Target, a nuclear transport factor 2 family protein or one domain of it: MTKAEAYVDAWRLGYKGDFFLVDQIYHVDYKSFDYRTGIEANLEDDKVITSTLNAVMTIGHFQIIYESEEFLCIECFVKRNYTEISGSEPDYAVRITAVHYQDGKIIAQKTSTNPLDFDPSEYFEWNWEDYE

Starting antibody Fv: VH: DVQLQESGPSLVKPSQTLSLTCSVTGDSIAFGEWSWIRKFPGNRLEYMGFVDSSDRTKYNPSLKSRISITRDTSKNQYYLDLNSVTTEDTATYYCANSGLNYWGQGTLVTVSA VL: DIVLTQSPATLSVTPGNSVSLSCRASQSIHAFLHWYQQKSHESPRLLIKYATLRDSGIPSRFSGSGSGTDFTLSINSVETEDFGMYFCQQSLVNPWTFGGGTKLEIK

Co-folded model of the target and the binder:
């Protein structure tokens, strides 16, 4: 099983609230950083943040950009559900996460999120329902 | 360590434009979302808006067309312009990242004739 | 706009005792609720994010709970450095809004 496969398998369950596989791939000293917000977090924090965001977001397709022995770069698309959030049109974004490994465990993640002016599922020909 | 510092005039006359600068060190404003918040006399806080890495903005509707938040990545600074001020705009103005875990020290701006 | 109602407006406590501060939202904000402390002449300091998560460096005597519309900040064994203003803030709906604050003061 590749690092990318393990990561995607773990977070597909984690997004649904099952962190069993997530708990198996992270280093005890793990820290994350989100460039959009400036928030630094540990794994337990990331679980709570993910659960909170899942109430109003759909995580779509994961794409592996690059993988090596100590590094993984993953791209994923997100849709903010506007029926749960007042105001404007649906928000789409791409998240790029740089994942660093130490001793076969994830020791750090850094995430950049860029808003998109288009529905990526239409542009790349996939369906949000397949990832619900 | 990320540090933010507000600068600008402490006194502005009614009908003028209030203009403030936030200088950021220890991080690049080329990434992320960068905010302005103000605190009125009486401890009421108001989120004013932000500018993001693509120069998109989102503003508090109460400020409508009076507010403009812009940035200059070459100086690592971002700015608040609030047009047509009245005495009701007297407040302490803060800059902050959108996670609101790093704040400037705040600058009191008084609007009076 | 989502209105956040904090109660009580002022809370007097003897150091060493525990307190709970309330924040109520006018509609559900799930767990998009954050708590700040502000002492005189200082900037707000983030205490709790997403209703329950202590920010880095925040003492364990601070804890948050709740979801939906009713939220609580608890301070176990209040210390003299804890006196000041406490604000809640929601980040679900534009505009982001703050509560009116609770002043924690020595009894």
């Amino acid at each position: 099983m590749t690092k990318a496969e393990a990561y995607v398998d773990a977070w597909r369950l984690g997004y649904k609230g099952d962190f069993f596989l997530v708990d198996q791939i992270y280093h005890v000293d793990y820290k994350s950083f989100d460039y959009r917000t400036g928030i630094e977090a540990n794994l337990e924090d990331d679980k709570v943040i993910t659960s909170t965001l899942n109430a109003v977001m759909t995580i779509g397709h994961f794409q592996i950009i690059y993988e090596s022995e100590e590094f993984l770069c993953i791209e994923c698309f997100v849709k903010r559900n506007y029926t749960e959030i007042s105001g404007s049109e649906p928000d789409y974004a791409v998240r790029i996460t740089a994942v660093h490994y130490q001793d076969g465990k994830i020791i750090a993640q850094k995430t950049s999120t860029n808003p998109l002016d288009f529905d990526p599922s239409e542009y790349f020909e996939w369906n949000w329902e397949d990832y619900e | 360590d990320v540090q933010l510092q507000e600068s600008g005039p402490s006194l502005v006359k009614p009908s003028q434009t209030l203009s403030l600068t936030c200088s950021v060190t220890g991080d690049s404003i080329a990434f992320g979302e960068w905010s302005w918040i103000r605190k009125f006399p009486g401890n009421r806080l108001e989120y004013m808006g932000f500018v993001d890495s693509s120069d998109r903005t989102k503003y508090n509707p109460s400020l409508k067309s009076r507010i403009s938040i812009t940035r200059d990545t070459s100086k690592n600074q971002y700015y608040l312009d609030l047009n047509s001020v009245t005495t009701e705009d007297t407040a302490t103005y803060y800059c902050a990242n959108s996670g609101l875990n790093y704040w400037g020290q705040g600058t009191l701006v008084t609007v009076s004739a | 706009d989502i209105v956040l109602t904090q109660s009580p407006a002022t809370l007097s406590v003897t150091p060493g005792n525990s307190v709970s501060l309330s924040c109520r939202a006018s509609q559900s904000i799930h767990a998009f609720l954050h708590w700040y402390q502000q002492k005189s002449h200082e900037s707000p300091r983030l205490l709790i994010k997403y209703a329950t998560l202590r920010d880095s460096g925040i003492p364990s005597r601070f804890s948050g709970s709740g979801s939906g519309t009713d939220f609580t900040l608890s301070i176990n064994s209040v210390e003299t450095e804890d006196f000041g203003m406490y604000f809640c803030q929601q980040s679900l709906v534009n505009p982001w809004t703050f509560g009116g604050g609770t002043k924690l003061e020595i009894k």

The site combines a loop and strand around target Tyr35 to Glu40, a helical face from Asp45 to Val56, and a patch around Pro115. The heavy chain meets the loop and the patch, while the light chain mainly covers the helical face. Binder residues carry H: or L: for heavy or light, numbered sequentially along each chain; unprefixed residues belong to the target. All structures and binding outcomes here come from computation, and none has been measured.

Do H:Phe31 to Tyr, H:Glu33 to Gln and H:Arg56 to Tyr make a better, worse or equivalent binder? A far worse one, by prediction. In the starting design, H:Phe31 rests on Tyr35, H:Glu33 forms a salt bridge with Arg36, and H:Arg56 lies against Pro115. The model cannot place the candidate reliably. Neutral glutamine cannot keep the salt bridge, a plausible cause, though the substitutions cannot be judged separately.

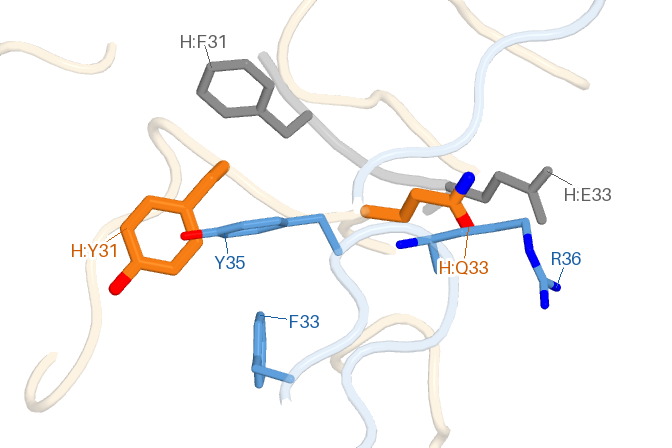
H:Glu33 to Gln and H:Phe31 to Tyr near Phe33, Tyr35 and Arg36, with old side chains gray, new ones orange and target residues blue. Dashes in these pictures mark polar contacts in a single prediction; the text counts only contacts that most of the models share.

If you tried H:Phe31 to Trp, H:Glu33 to Gln and L:Phe32 to Thr, what would you anticipate? A steep decline in predicted binding, again with no dependable placement. The charge facing Arg36 goes, and so does the ring that covers Thr52, Leu53 and Val56, a surface threonine is probably too small to span. Either loss could matter, as could the bulkier tryptophan.

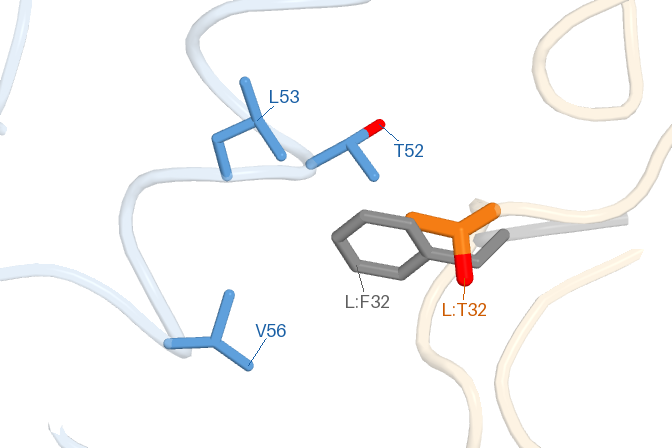
L:Phe32 to Thr, shown with Thr52, Leu53 and Val56.

Would a candidate with H:Asn97 to Phe, L:Ala31 to Tyr and L:Val93 to His be stronger or weaker? Much weaker, the model suggests. Originally H:Asn97 hydrogen-bonds to the Thr37 backbone, L:Ala31 sits against Thr52, and L:Val93 grazes Ser86. Phenylalanine cannot make that bond and tyrosine may crowd the helix, but with no trustworthy complex the cause stays open.

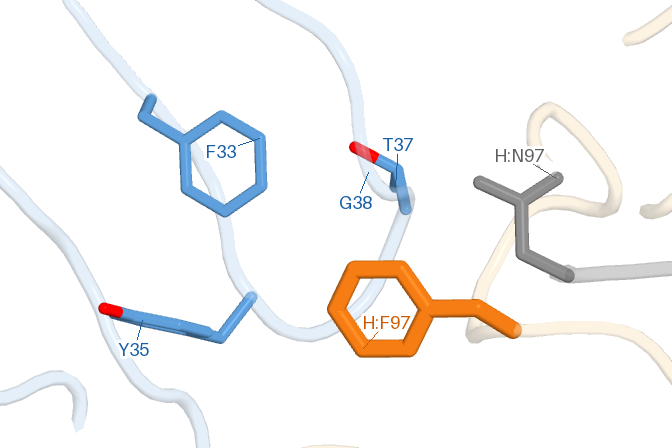
H:Asn97 to Phe, shown with Phe33, Tyr35, Thr37 and Gly38.

How does L:Tyr50 to Ile compare: better, worse or equivalent? Far worse, as computed. The tyrosine in CDR-L2 lies across Ile49 and Thr52, and replacing it is enough to leave the binding mode uncertain. Isoleucine is hydrophobic too, so the helix likely needs the reach and flat face of the ring.

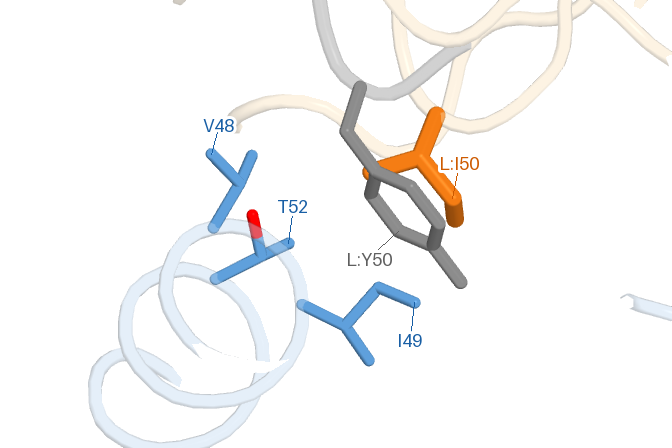
L:Tyr50 to Ile, shown with Val48, Ile49 and Thr52.

What would you expect from L:Ala31 to Gly? A predicted improvement, and this candidate becomes the current lead. Alanine presses on Thr52, whereas glycine only brushes it. Reduced contact does not itself explain a gain; perhaps removing the methyl group lets CDR-L1 settle more comfortably against the helix.

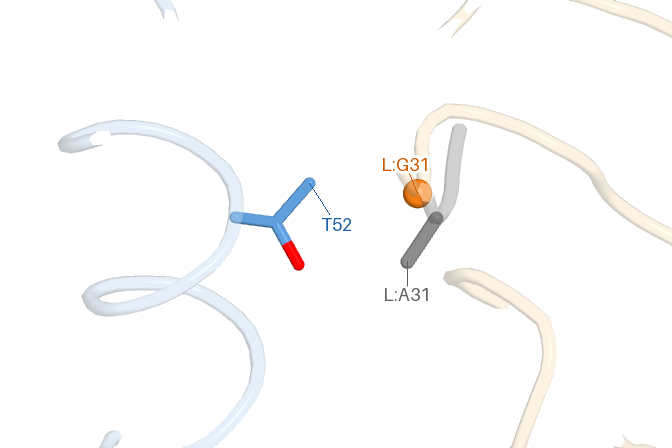
L:Ala31 to Gly, shown with Thr52.

Is the current lead stronger or weaker with H:Phe31 to Met and H:Ser98 to Gly? Stronger, by prediction, and both substitutions are carried forward. Methionine keeps the contact with Tyr35, so that contact does not require a ring. Position H:98, by now only just touching Arg36 and Thr37, stays that way, while the framework residue L:Lys49 gains packing against Ile39. Added flexibility may help the fit, but neither substitution can be credited alone.

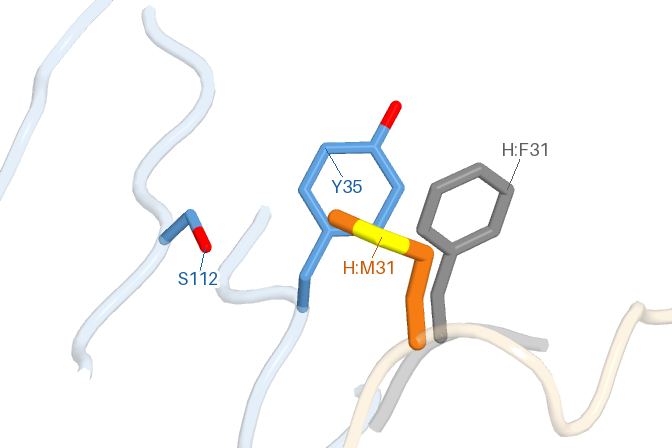
H:Phe31 to Met, shown with Tyr35 and Ser112.

Consider H:Ala30 to Thr, H:Asn97 to Trp and L:Val93 to Leu: better binder, worse or equivalent? Better, as modelled, and all three join the current lead. In place of asparagine's hydrogen bond to Thr37, tryptophan in CDR-H3 packs against Phe33, Tyr35, Thr37 and Gly38 and bonds to the backbone of Tyr35 and Arg36. CDR-H2 also gains contacts with Asn114, Pro115 and Leu116, although L:His30 and L:Leu92 let go of Val56. Position H:30 has no lasting contact either way, and L:93 lies on Ile85 before and after. Tryptophan is the likeliest contributor, though it is not isolated here.

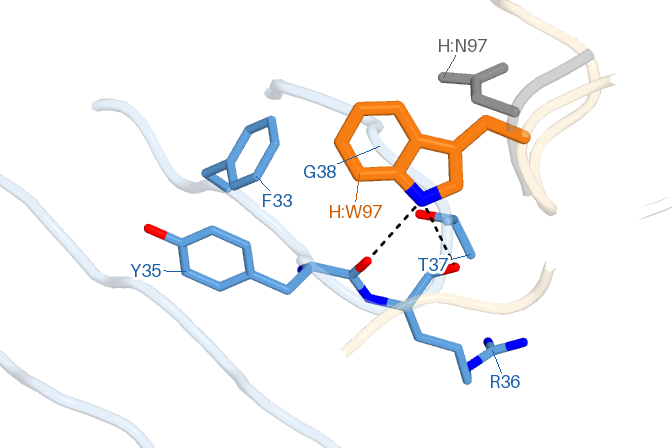
H:Asn97 to Trp, shown with Phe33 and Tyr35 through Gly38.

What outcome would you anticipate for H:Glu33 to Tyr? A large drop in predicted binding. Tyrosine keeps the backbone hydrogen bond and the packing with Arg36, but the salt bridge disappears. H:Trp97 also loses its bond to Arg36, and CDR-H2 loses contacts at Pro115 and Leu116. The negative charge seems to anchor more than its own corner of the interface.

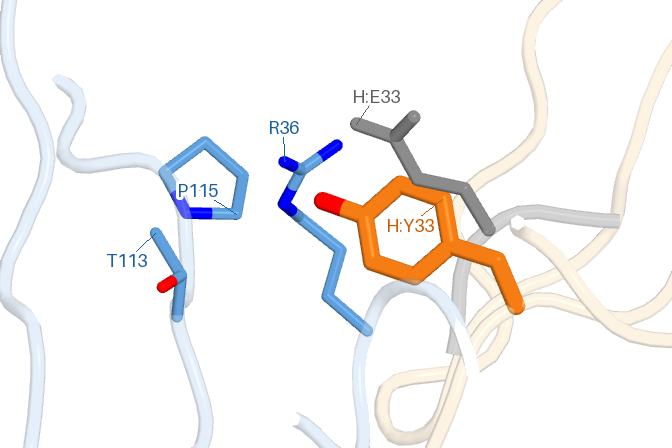
H:Glu33 to Tyr, shown with Arg36, Thr113 and Pro115.

Would H:Gly32 to Phe with L:Tyr50 to Thr give a stronger or a weaker candidate? Far weaker, according to the model. Glycine only skims Tyr35 and Arg36, while phenylalanine packs against Phe33 and Tyr35 through Gly38. Threonine keeps Thr52 but trades Ile49 for Val48. The binder shifts, and CDR-H2 loses contacts from Asn114 to Leu116. The new ring may wedge the heavy chain out of place, though removing L:Tyr50 was already costly by itself.

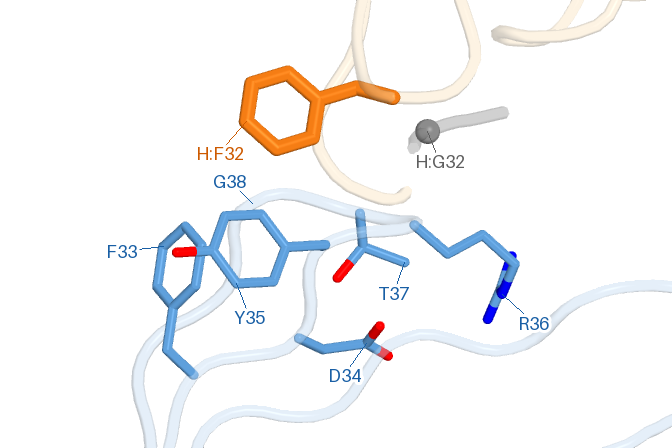
H:Gly32 to Phe, shown with Phe33 through Gly38.

Do H:Asp52 to Phe and L:Gly31 to Leu leave the binder better, worse or unchanged? Much worse, in the prediction. Phenylalanine rests on Pro115 as aspartate does, and leucine turns a faint touch on Thr52 into real packing. Yet hydrogen bonds vanish from H:Arg56 to Leu116, H:Trp97 to Arg36 and H:Gly99 to Thr37. Extra bulk at either position may hold the binder away from these backbone partners.

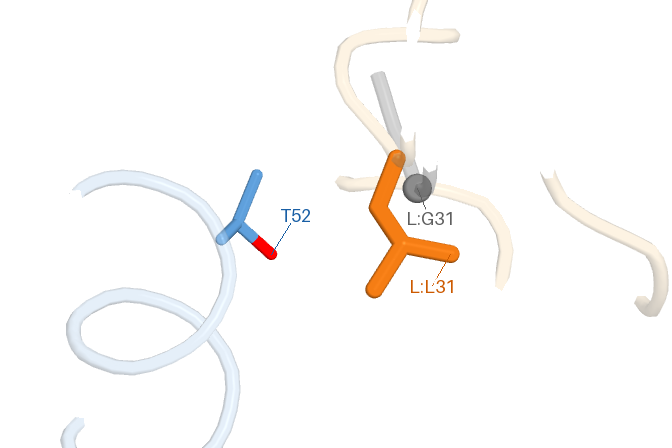
L:Gly31 to Leu, shown with Thr52.

If you made H:Trp97 to Gln, what would happen to binding? It is predicted to decline. Glutamine barely reaches Thr37 and Gly38, giving up tryptophan's broad packing and both backbone bonds, and the CDR-H2 contacts that arrived with tryptophan disappear too. This single substitution supports the idea that the indole, with its large face and hydrogen-bond donor, suits the loop and helps seat the heavy chain.

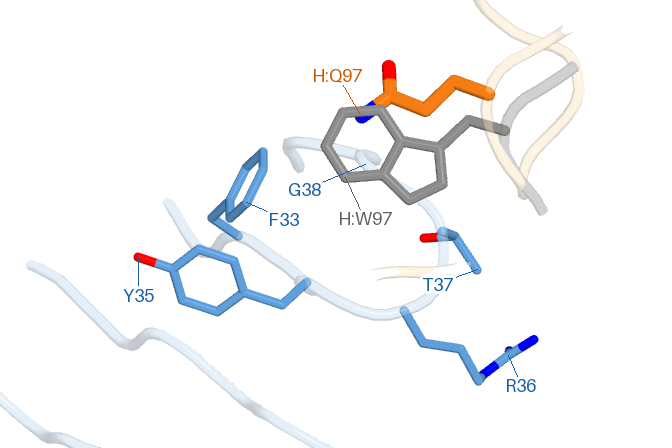
H:Trp97 to Gln, shown with Phe33 and Tyr35 through Gly38.

Is a candidate carrying H:Asp27 to Val and H:Glu33 to Tyr stronger or weaker? Much weaker, the computation indicates. Position H:27 hardly meets Tyr35 in either form. Tyrosine again forfeits the Arg36 salt bridge, and H:Gly99 and H:Asn101 lose their bonds to the backbone of Thr37 and Gly38. The tyrosine alone causes a large predicted drop, and valine does not rescue it.

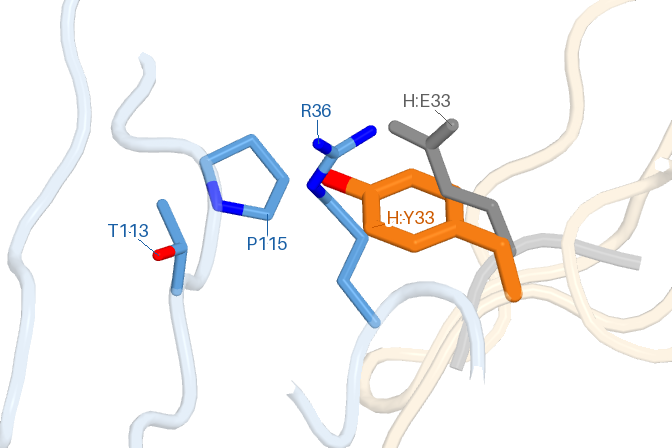
H:Glu33 to Tyr, drawn with Arg36, Thr113 and Pro115.

And H:Glu33 to Trp: better, worse or equivalent? Predicted binding is far worse. Tryptophan preserves the packing and backbone bond with Arg36, but the salt bridge is lost, along with the bond from H:Trp97 to that residue. Aromatic rings can stack on arginine, yet here neither tyrosine nor tryptophan appears able to replace an opposite charge.

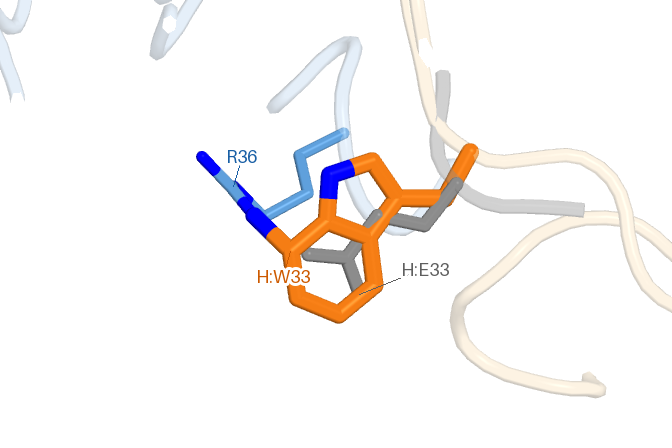
H:Glu33 to Trp, shown with Arg36.

What would you anticipate from H:Ser53 to Asn, H:Arg56 to Met and H:Gly98 to Leu? A decline in modelled binding. Asparagine keeps serine's hydrogen bond to Asn114 but drops the one to the Thr113 backbone. Methionine stays on Pro115 but cannot copy arginine's bond to Leu116, and leucine merely grazes Thr37. H:Gly32 gains a bond to Tyr35 and H:Leu100 packs on Gly38, while H:Asp52, H:Trp97 and H:Asn101 each lose a contact. The thinner hydrogen-bond network may explain the result, with no single substitution clearly responsible.

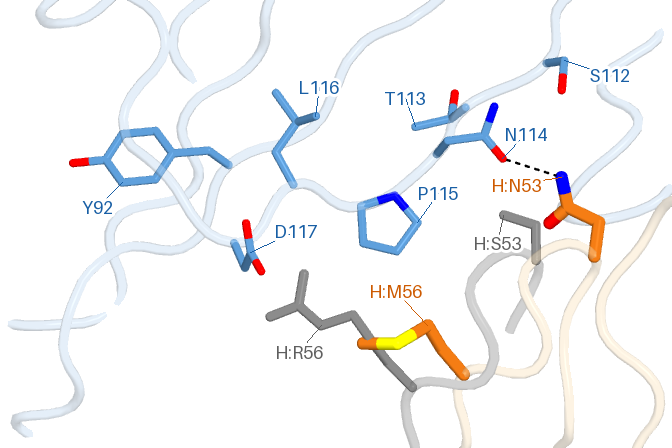
H:Ser53 to Asn and H:Arg56 to Met, shown with Tyr92 and Ser112 through Asp117.

The best design overall combines H:Ala30 to Thr, H:Phe31 to Met, H:Asn97 to Trp, H:Ser98 to Gly, L:Ala31 to Gly and L:Val93 to Leu. It is predicted to bind far better than the starting design, with a confidently modelled interface.

Its sequence: VH: DVQLQESGPSLVKPSQTLSLTCSVTGDSITMGEWSWIRKFPGNRLEYMGFVDSSDRTKYNPSLKSRISITRDTSKNQYYLDLNSVTTEDTATYYCAWGGLNYWGQGTLVTVSA VL: DIVLTQSPATLSVTPGNSVSLSCRASQSIHGFLHWYQQKSHESPRLLIKYATLRDSGIPSRFSGSGSGTDFTLSINSVETEDFGMYFCQQSLLNPWTFGGGTKLEIK

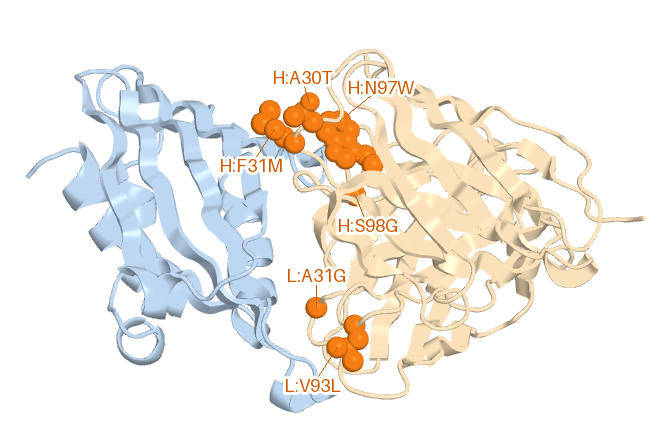
The whole final complex, with the target pale blue, the binder pale orange and side chains that differ from the start as orange spheres.

So what does this target want from a binder? At the loop, the predictions favor a negative charge at H:33 facing Arg36 and a tryptophan at H:97 that both packs and bonds to the backbone, supported by H:Gly99 and H:Asn101. On the helical face they favor tyrosine at L:50 and glycine at L:31, with L:Phe32 and L:Leu53 supplying further hydrophobic cover. Near Pro115 they lean toward keeping polar H:Asp52, H:Ser53 and H:Arg56, though these are changed only in combinations. They argue against neutralizing H:33 or shrinking H:97 or L:50 and, less certainly, against bulk at H:32 or L:31, where added packing comes with lost hydrogen bonds elsewhere.